# Side-chain swaps in a nanobody against a Eubacteriales cytoplasmic protein

The target was a cytoplasmic protein from Eubacteriales.

Target sequence: MKIKDLLPIGSIVRLQNGQKRLMITGVLQSKEDELDKQYDYLGILYPEGHIGGDFQYLFNHEDIDEIVFRGYEDQERQVFLNKLVGLYHQ

Starting nanobody, numbered sequentially along the chain: QVQLQESGGGLVQAGGSLRLSCAVSGITDPIDIYYWYRQAPGKQRELVAIIAKKGKTLYADSAKGRFTISRDNTKNTVYLQMDNLKPEDTAVYYCNALYKLRYYWGQGTQVTVSS

Structure prediction before any mutation:
């Protein structure tokens, strides 16, 4: 997965074998107890968000079956992605 | 297999009460979110109430003050207490559960409120 192809935060997706939509809230994330394994995305339940629980999900771009909504993009985001490319050499 | 079974529906006079139950089988962890929906003849299914795993609830305006959703995680059961029932509450009531990013539905239970 190349960094330039990451979905923006705020994107709404549905995963393979899932029916529930998730909103992407982070990129290039690891579990606290598996810091050597990196996932493309962190998501939360859509539309409920943090409704009384810890509904955070780590997944990769290949796990996505449907992109329901592509999140907001602008020059500020592009600057951020360029910095990530330099850090991760992708 | 995850299965949901509603019970507690029936015929009741206006102003009366009913308590719906929905028991879930085939799970190893508590349901993430329970929903109650209802569908009257010729109408679209509408959300009535939501309860999340730690007890946070949300209600449709039509249900506020009259209906109470609750859950018992040790019995894997969600309840809908319906008080001060009105003829417009007549519908098939459906239990819906979010579990590991998938939705599961019960078959529904009929509630009929006579004037």
């Amino acid at each position: 997965m190349k960094i330039k192809d990451l979905l923006p935060i705020g994107s709404i997706v549905r995963l393979q074998n899932g029916q529930k939509r998730l909103m992407i809230t982070g990129v290039l994330q690891s579990k606290e107890d598996e810091l050597d394994k990196q996932y493309d995305y962190l998501g939360i339940l859509y539309p409920e968000g943090h409704i009384g629980g810890d509904f955070q999900y780590l997944f990769n771009h290949e796990d996505i079956d449907e992109i329901v909504f592509r999140g907001y993009e602008d020059q500020e985001r592009q600057v951020f992605l360029n910095k990530l490319v330099g850090l991760y050499h992708q | 297999q995850v299965q949901l079974q509603e019970s507690g529906g029936g015929l009741v006079q206006a102003g009366g009460s009913l308590r719906l139950s929905c028991a879930v089988s085939g799970i190893t962890d508590p349901i993430d979110i329970y929903y109650w929906y209802r569908q009257a003849p010729g109408k679209q299914r509408e959300l009535v109430a939501i309860i999340a795993k730690k007890g946070k609830t949300l209600y449709a305006d039509s249900a506020k003050g009259r209906f109470t959703i609750s859950r018992d995680n040790t019995k894997n059961t969600v309840y809908l207490q319906m008080d001060n029932l009105k003829p417009e509450d007549t519908a098939v009531y459906y239990c819906n559960a979010l579990y590991k990013l998938r939705y599961y539905w019960g078959q529904g239970t009929q509630v009929t409120v006579s004037s």

All structures and effects on binding were computed, and none was tested by experiment.

## R to L at position 102

The first variant swapped R to L at position 102, in the binder's CDR3, and ranked higher than the starting design. R102 had hydrogen-bonded to the backbone of target N17 and rested against target Q19. L102 gave up that bond and lay against target G18 and Q19, which suggested that nonpolar packing suited this loop better than a long, charged side chain. This variant became the running best.

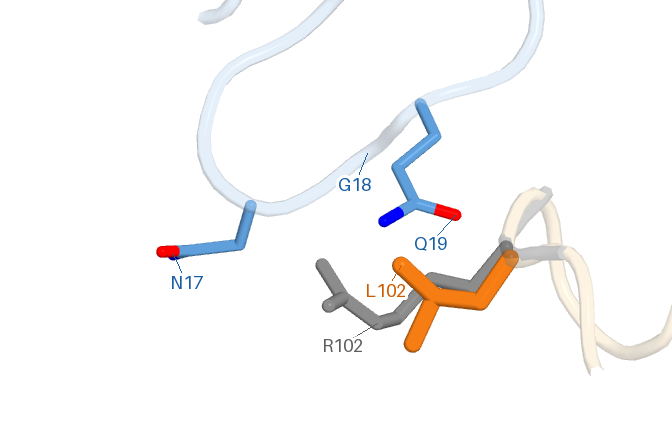
R to L at position 102 beside target N17, G18 and Q19, with the old side chain gray, the new one orange and target residues blue. These views use one predicted model apiece and draw its polar contacts as dashes; some don't hold up in repeat predictions, and the text doesn't count them.

## Y to F at position 34, L to R at 102 and Y to E at 103

Swapping Y to F at position 34, L to R at 102 and Y to E at 103 put the variant far below the running best. Neither residue at 34, in CDR1, made steady contact with the target. R102 regained its bond to target N17 but left G18 and Q19. In CDR3, E103 kept a backbone hydrogen bond to target Q19 but lost the tyrosine's hydrogen bond and packing with target K20. A looser hold on this loop was a plausible cause, and the swaps were dropped.

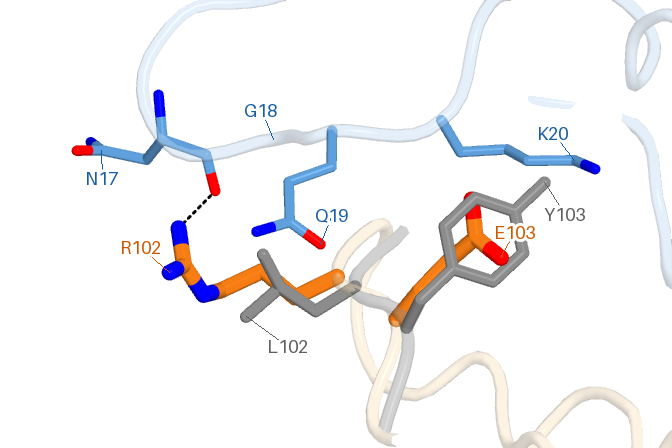
L to R at position 102 and Y to E at 103, with target N17, G18, Q19 and K20.

## Y to N at position 35, K to W at 56 and L to W at 101

Predicted affinity was far lower with Y to N at position 35, K to W at 56 and L to W at 101. In the running best, Y35 in CDR1 hydrogen-bonded to target E48, and K56 in CDR2 touched target I51 and G52. L101 in CDR3 paired its backbone with target Q19 and K20 and packed against K20 and Y57. The variant could not be placed reliably on the target, so the loss could not be traced to any one swap.

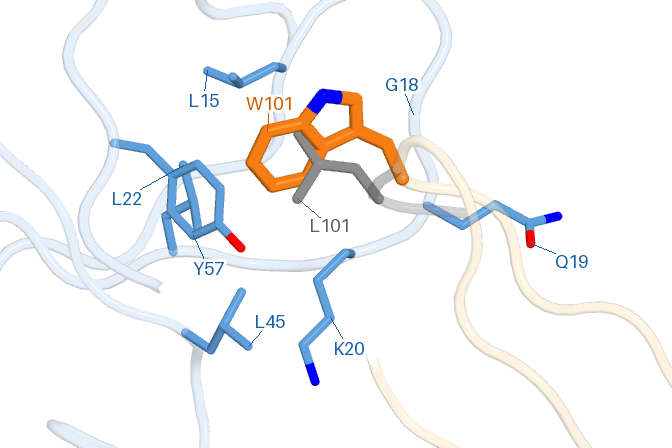
L to W at position 101, with target residues including Q19, K20, L22 and Y57.

## Y to E at position 103

On its own, Y to E at position 103 scored below the running best. E103 retained the backbone bond to target Q19 and still touched target K20, but the hydrogen bond to K20 disappeared, and no salt bridge replaced it despite the opposite charges. Binder A52 and K56 also lost contact with target I51. A ring may have fitted the lysine's aliphatic stem better than glutamate did.

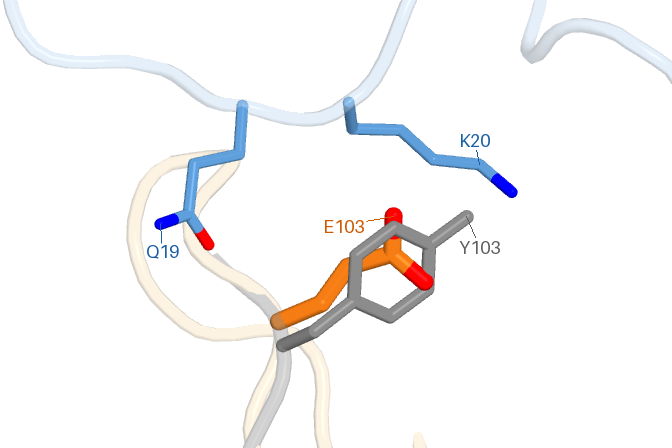
Y to E at position 103, with target Q19 and K20.

## I to M at position 33, I to W at 50 and Y to E at 103

A variant combining I to M at position 33, I to W at 50 and Y to E at 103 ranked higher and became the running best. In CDR1, M33 lay against target I51 and F55, whereas I33 had touched target E48. In CDR2, W50 reached target E48 and I51, where I50 had made no lasting contact. E103 kept only its backbone bond to target Q19. Since that swap had been unfavorable alone, the gain probably came from M33, W50 or both covering more hydrophobic surface.

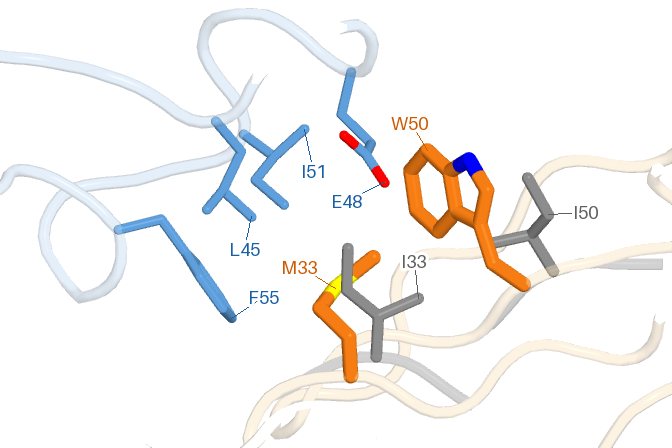
I to M at position 33 and I to W at 50, with target L45, E48, I51 and F55.

## L to E at position 98

The single swap of L to E at position 98, in CDR3, was far inferior by the score. L98 had sat against target K20 and L45, and E98 touched only K20. The site appeared to need a nonpolar group reaching target L45, and the nearby lysine probably did not repay the cost of partly burying a charge.

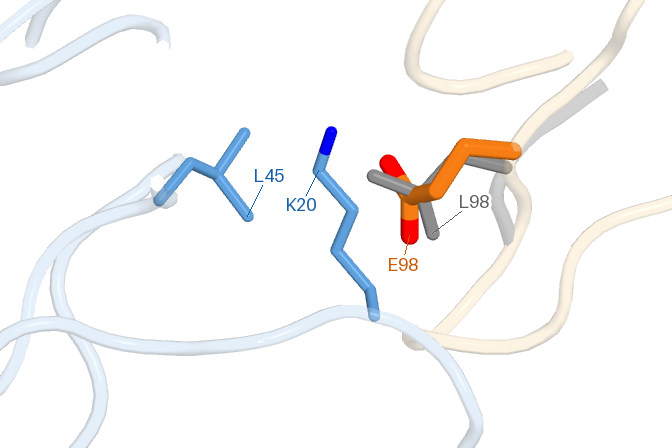
L to E at position 98, with target K20 and L45.

## Y to D at position 35

With Y to D at position 35, the variant ranked far lower. In the running best, Y35 hydrogen-bonded to target K20 and E48 and also leaned on E48. No dependable binding arrangement emerged for the variant. Aspartate was probably too short to bridge these partners, and its charge may have been repelled by target E48.

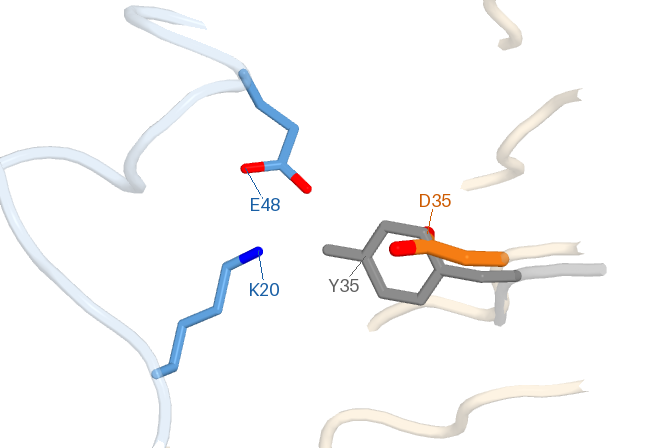
Y to D at position 35, with target K20 and E48.

## K to S at position 54 and L to A at 98

Predicted affinity was lower after swapping K to S at position 54 and L to A at 98. In CDR2, K54 had formed a salt bridge with target D54, whereas S54 only grazed target I51. A98 stayed against target K20 but fell short of target L45, which binder M33 now touched. Either the missing charge pair or the shorter side chain at 98 could have accounted for the decline.

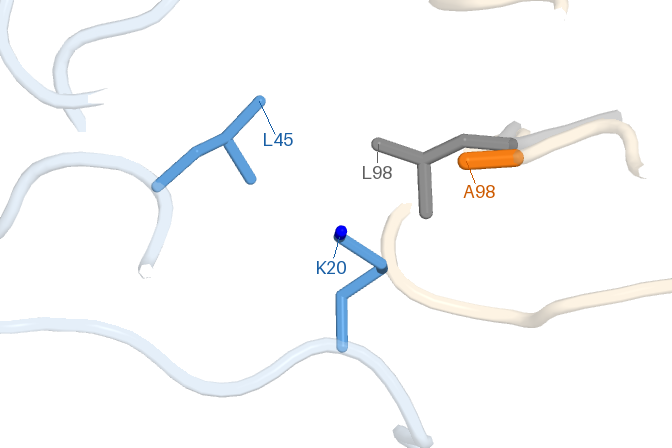
L to A at position 98, with target K20 and L45.

## W to I at position 50, A to L at 52 and E to L at 103

The variant with W to I at position 50, A to L at 52 and E to L at 103 scored far below the running best. Restoring I50 removed the ring's contacts with target E48 and I51. L52 in CDR2 added target I51 to the alanine's contact with target F55, and L103 added packing against target Q19. Meanwhile, binder D32 left target F55, and binder Y35 no longer packed against target E48. Losing the tryptophan or crowding position 52 may have outweighed the new contacts.

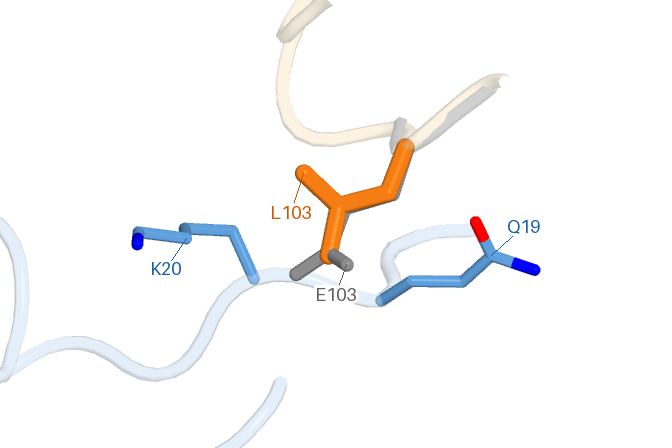
E to L at position 103, with target Q19 and K20.

## L to F at position 58 and E to F at 103

Together, L to F at position 58 and E to F at 103 were superior by the score, and both were carried into the running best. F103 preserved the backbone bond to target Q19 and laid its ring against target Q19 and K20. Position 58, in CDR2, had no stable target contact before or after. Elsewhere, binder M33 gained target L45 and binder W50 lost target I51. The contacts pointed to F103 as the likelier contributor, although no variant isolated it.

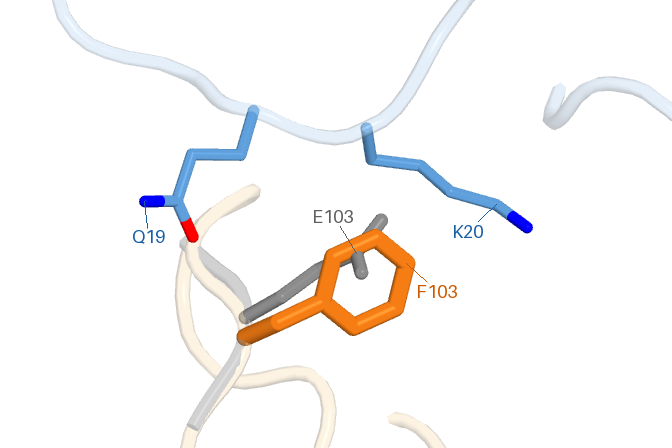
E to F at position 103, with target Q19 and K20.

## L to Y at position 98, K to Q at 100 and L to P at 102

The CDR3 swaps L to Y at position 98, K to Q at 100 and L to P at 102 gave a far lower predicted affinity. L98 had contacted target K20 and L45, L102 had contacted target G18 and Q19, and K100 had no steady partner. The variant's placement was too uncertain to assign new contacts. Tyrosine may have been too bulky at 98, or proline may have distorted the backbone pairing of neighboring L101.

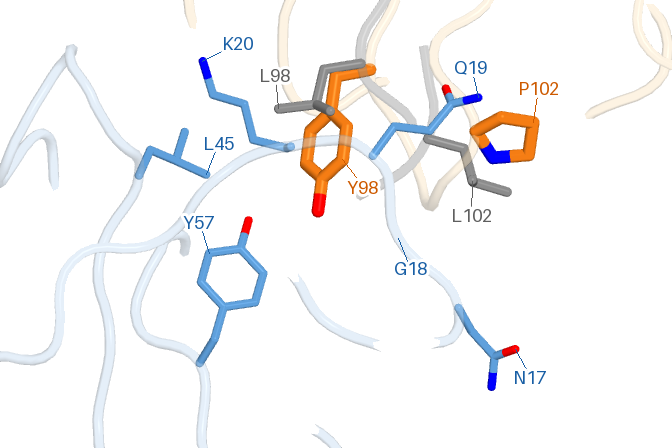
L to P at position 102 and L to Y at 98, with the variant superimposed on the earlier design's pose near target G18, Q19, K20 and L45.

## L to Y at position 101

Swapping L to Y at position 101 alone left the variant far below the running best. The backbone bonds to target Q19 and K20 survived, but the side chain's partners changed from target K20, L22 and Y57 to target L15 and Y57. The larger ring apparently could not settle where leucine had, and backbone pairing did not make up for it.

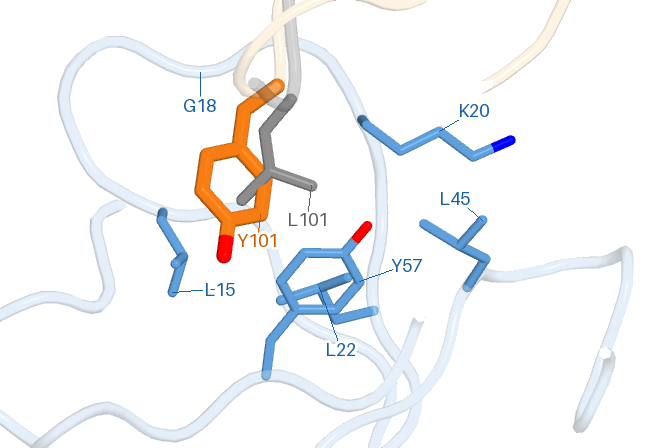
L to Y at position 101, with target residues including L15, K20, L22 and Y57.

## W to G at position 50 and L to Y at 98

A variant carrying W to G at position 50 and L to Y at 98 ranked far lower. The nanobody sat differently on the target. G50 lost the tryptophan's contact with target E48 and only brushed target F55, while Y98 met target Y57 instead of K20 and L45. Removing bulk at one site and adding it at another probably spoiled the original fit.

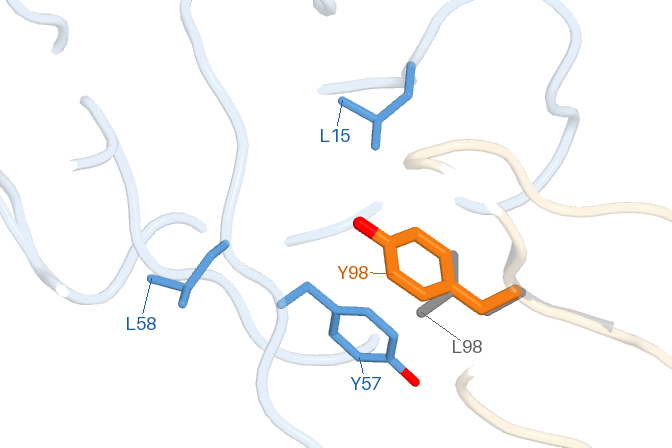
L to Y at position 98, with the earlier binder superimposed on the new pose near target L15, Y57 and L58.

## Y to L at position 35 and F to A at 103

The pairing of Y to L at position 35 with F to A at 103 was far inferior by the score. Lacking a hydroxyl, L35 lost the hydrogen bonds to target K20 and E48 and scarcely reached E48. A103 held its backbone bond to target Q19 but none of the ring's packing. Both swaps thus removed a partner of target K20, a likely source of the loss. Binder M33 also withdrew from target L45 and I51.

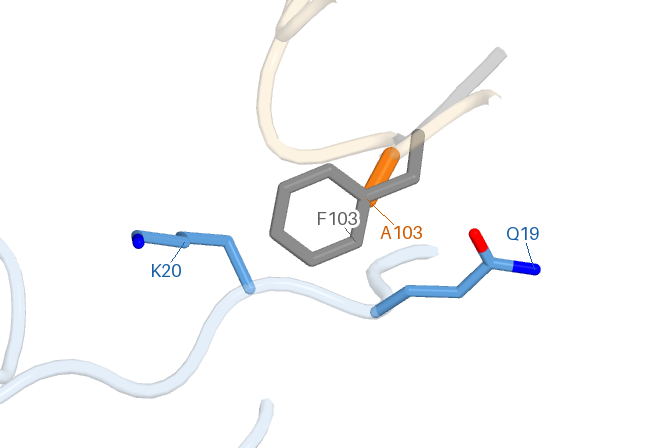
F to A at position 103, with target Q19 and K20.

## L to Q at position 102 and F to S at 103

With L to Q at position 102 and F to S at 103, predicted affinity was far lower. Q102 bonded to the backbone of target N17, as arginine had, and gave up packing against target G18 and Q19. S103 touched target Q19 but lost both the backbone bond to it and the contact with target K20. Again, a bond to target N17 seemed a poor exchange for nonpolar cover along this loop.

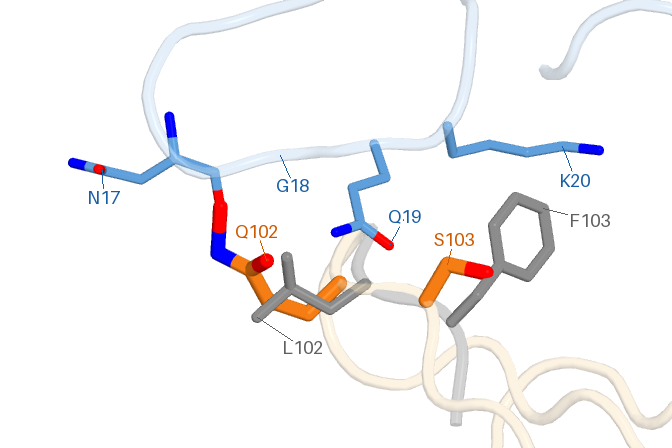
L to Q at position 102 and F to S at 103, with target N17, G18, Q19 and K20.

## L to A at position 101

The lone swap of L to A at position 101 scored far below the running best. No reliable complex was predicted. Alanine could in principle make the same backbone bonds to target Q19 and K20, so the leucine side chain, set against target K20, L22 and Y57, had probably anchored CDR3.

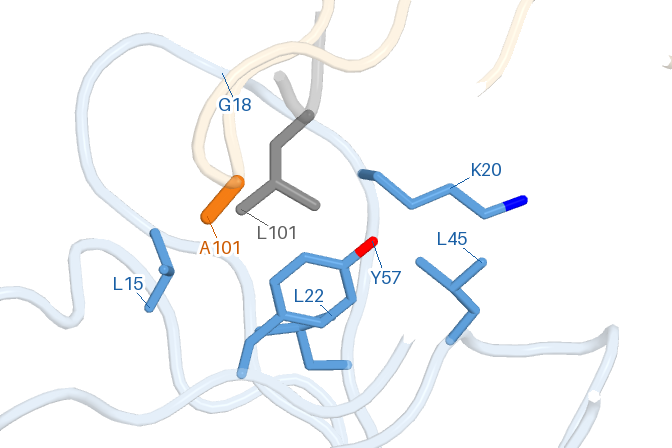
L to A at position 101, with target residues including K20, L22 and Y57.

## L to Y at position 101 and F to I at 103

The variant with L to Y at position 101 and F to I at 103 ranked far lower. Y101 again kept its backbone bonds and its contact with target Y57, while trading packing against target K20 and L22 for L15. I103 had the same target partners as phenylalanine, and binder D32 lost target F55. Because Y101 alone had caused a large drop, it was the likelier cause here.

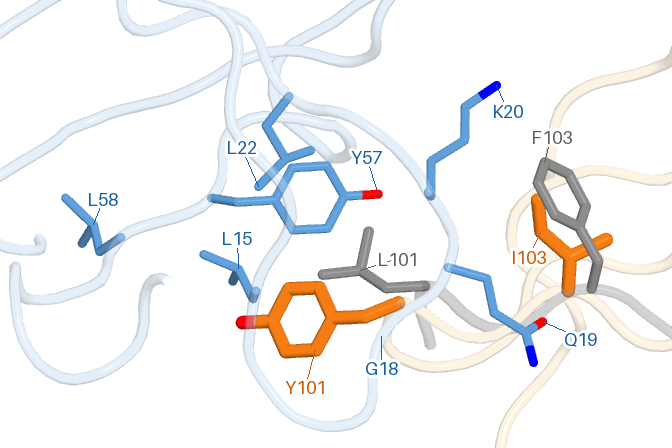
L to Y at position 101 and F to I at 103, with target residues including L15, Q19, K20, L22 and Y57.

## The overall best design and what the predictions favored

The overall best carried I to M at position 33, I to W at 50, L to F at 58, R to L at 102 and Y to F at 103. It ranked far higher than the starting nanobody, and its interface was predicted with confidence.

Its sequence: QVQLQESGGGLVQAGGSLRLSCAVSGITDPIDMYYWYRQAPGKQRELVAWIAKKGKTFYADSAKGRFTISRDNTKNTVYLQMDNLKPEDTAVYYCNALYKLLFYWGQGTQVTVSS

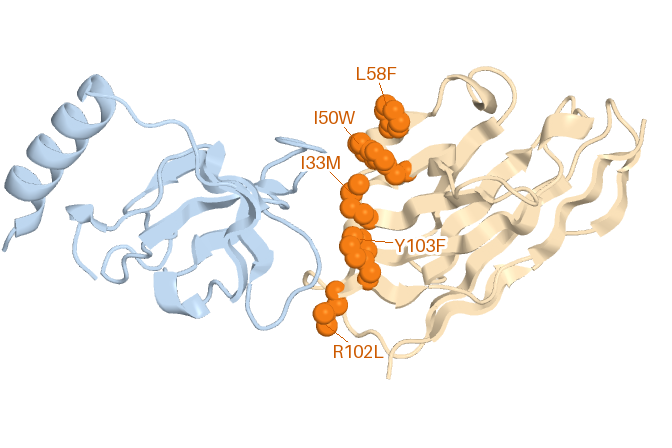
The whole complex, with the target pale blue, the binder pale orange and the side chains that differ from the start as orange spheres.

The predictions favored a CDR3 that paired its backbone with target Q19 and K20 and surrounded them with nonpolar side chains. Leucine was preferred at 98, against target L45, at 101, against target L22 and Y57, and at 102, along target G18 and Q19. An aromatic ring appeared to suit 103. In CDR1, tyrosine was favored at 35, where it bridged target K20 and E48.

Support for the other positions came only from combined swaps. It pointed to methionine at 33 across target L45, E48, I51 and F55, tryptophan at 50 against target E48, and lysine at 54 opposite target D54. Binder D32 and A52 bordered target F55, and binder K56 touched target I51, while the contacts revealed no role for F58.

The predictions argued most directly against acidic residues at 35, 98 and 103, and against a much smaller or an aromatic side chain at 101. They also disfavored trading the packing at 102 for a hydrogen bond. Around target K20, a close fit appeared to matter more than an opposite charge.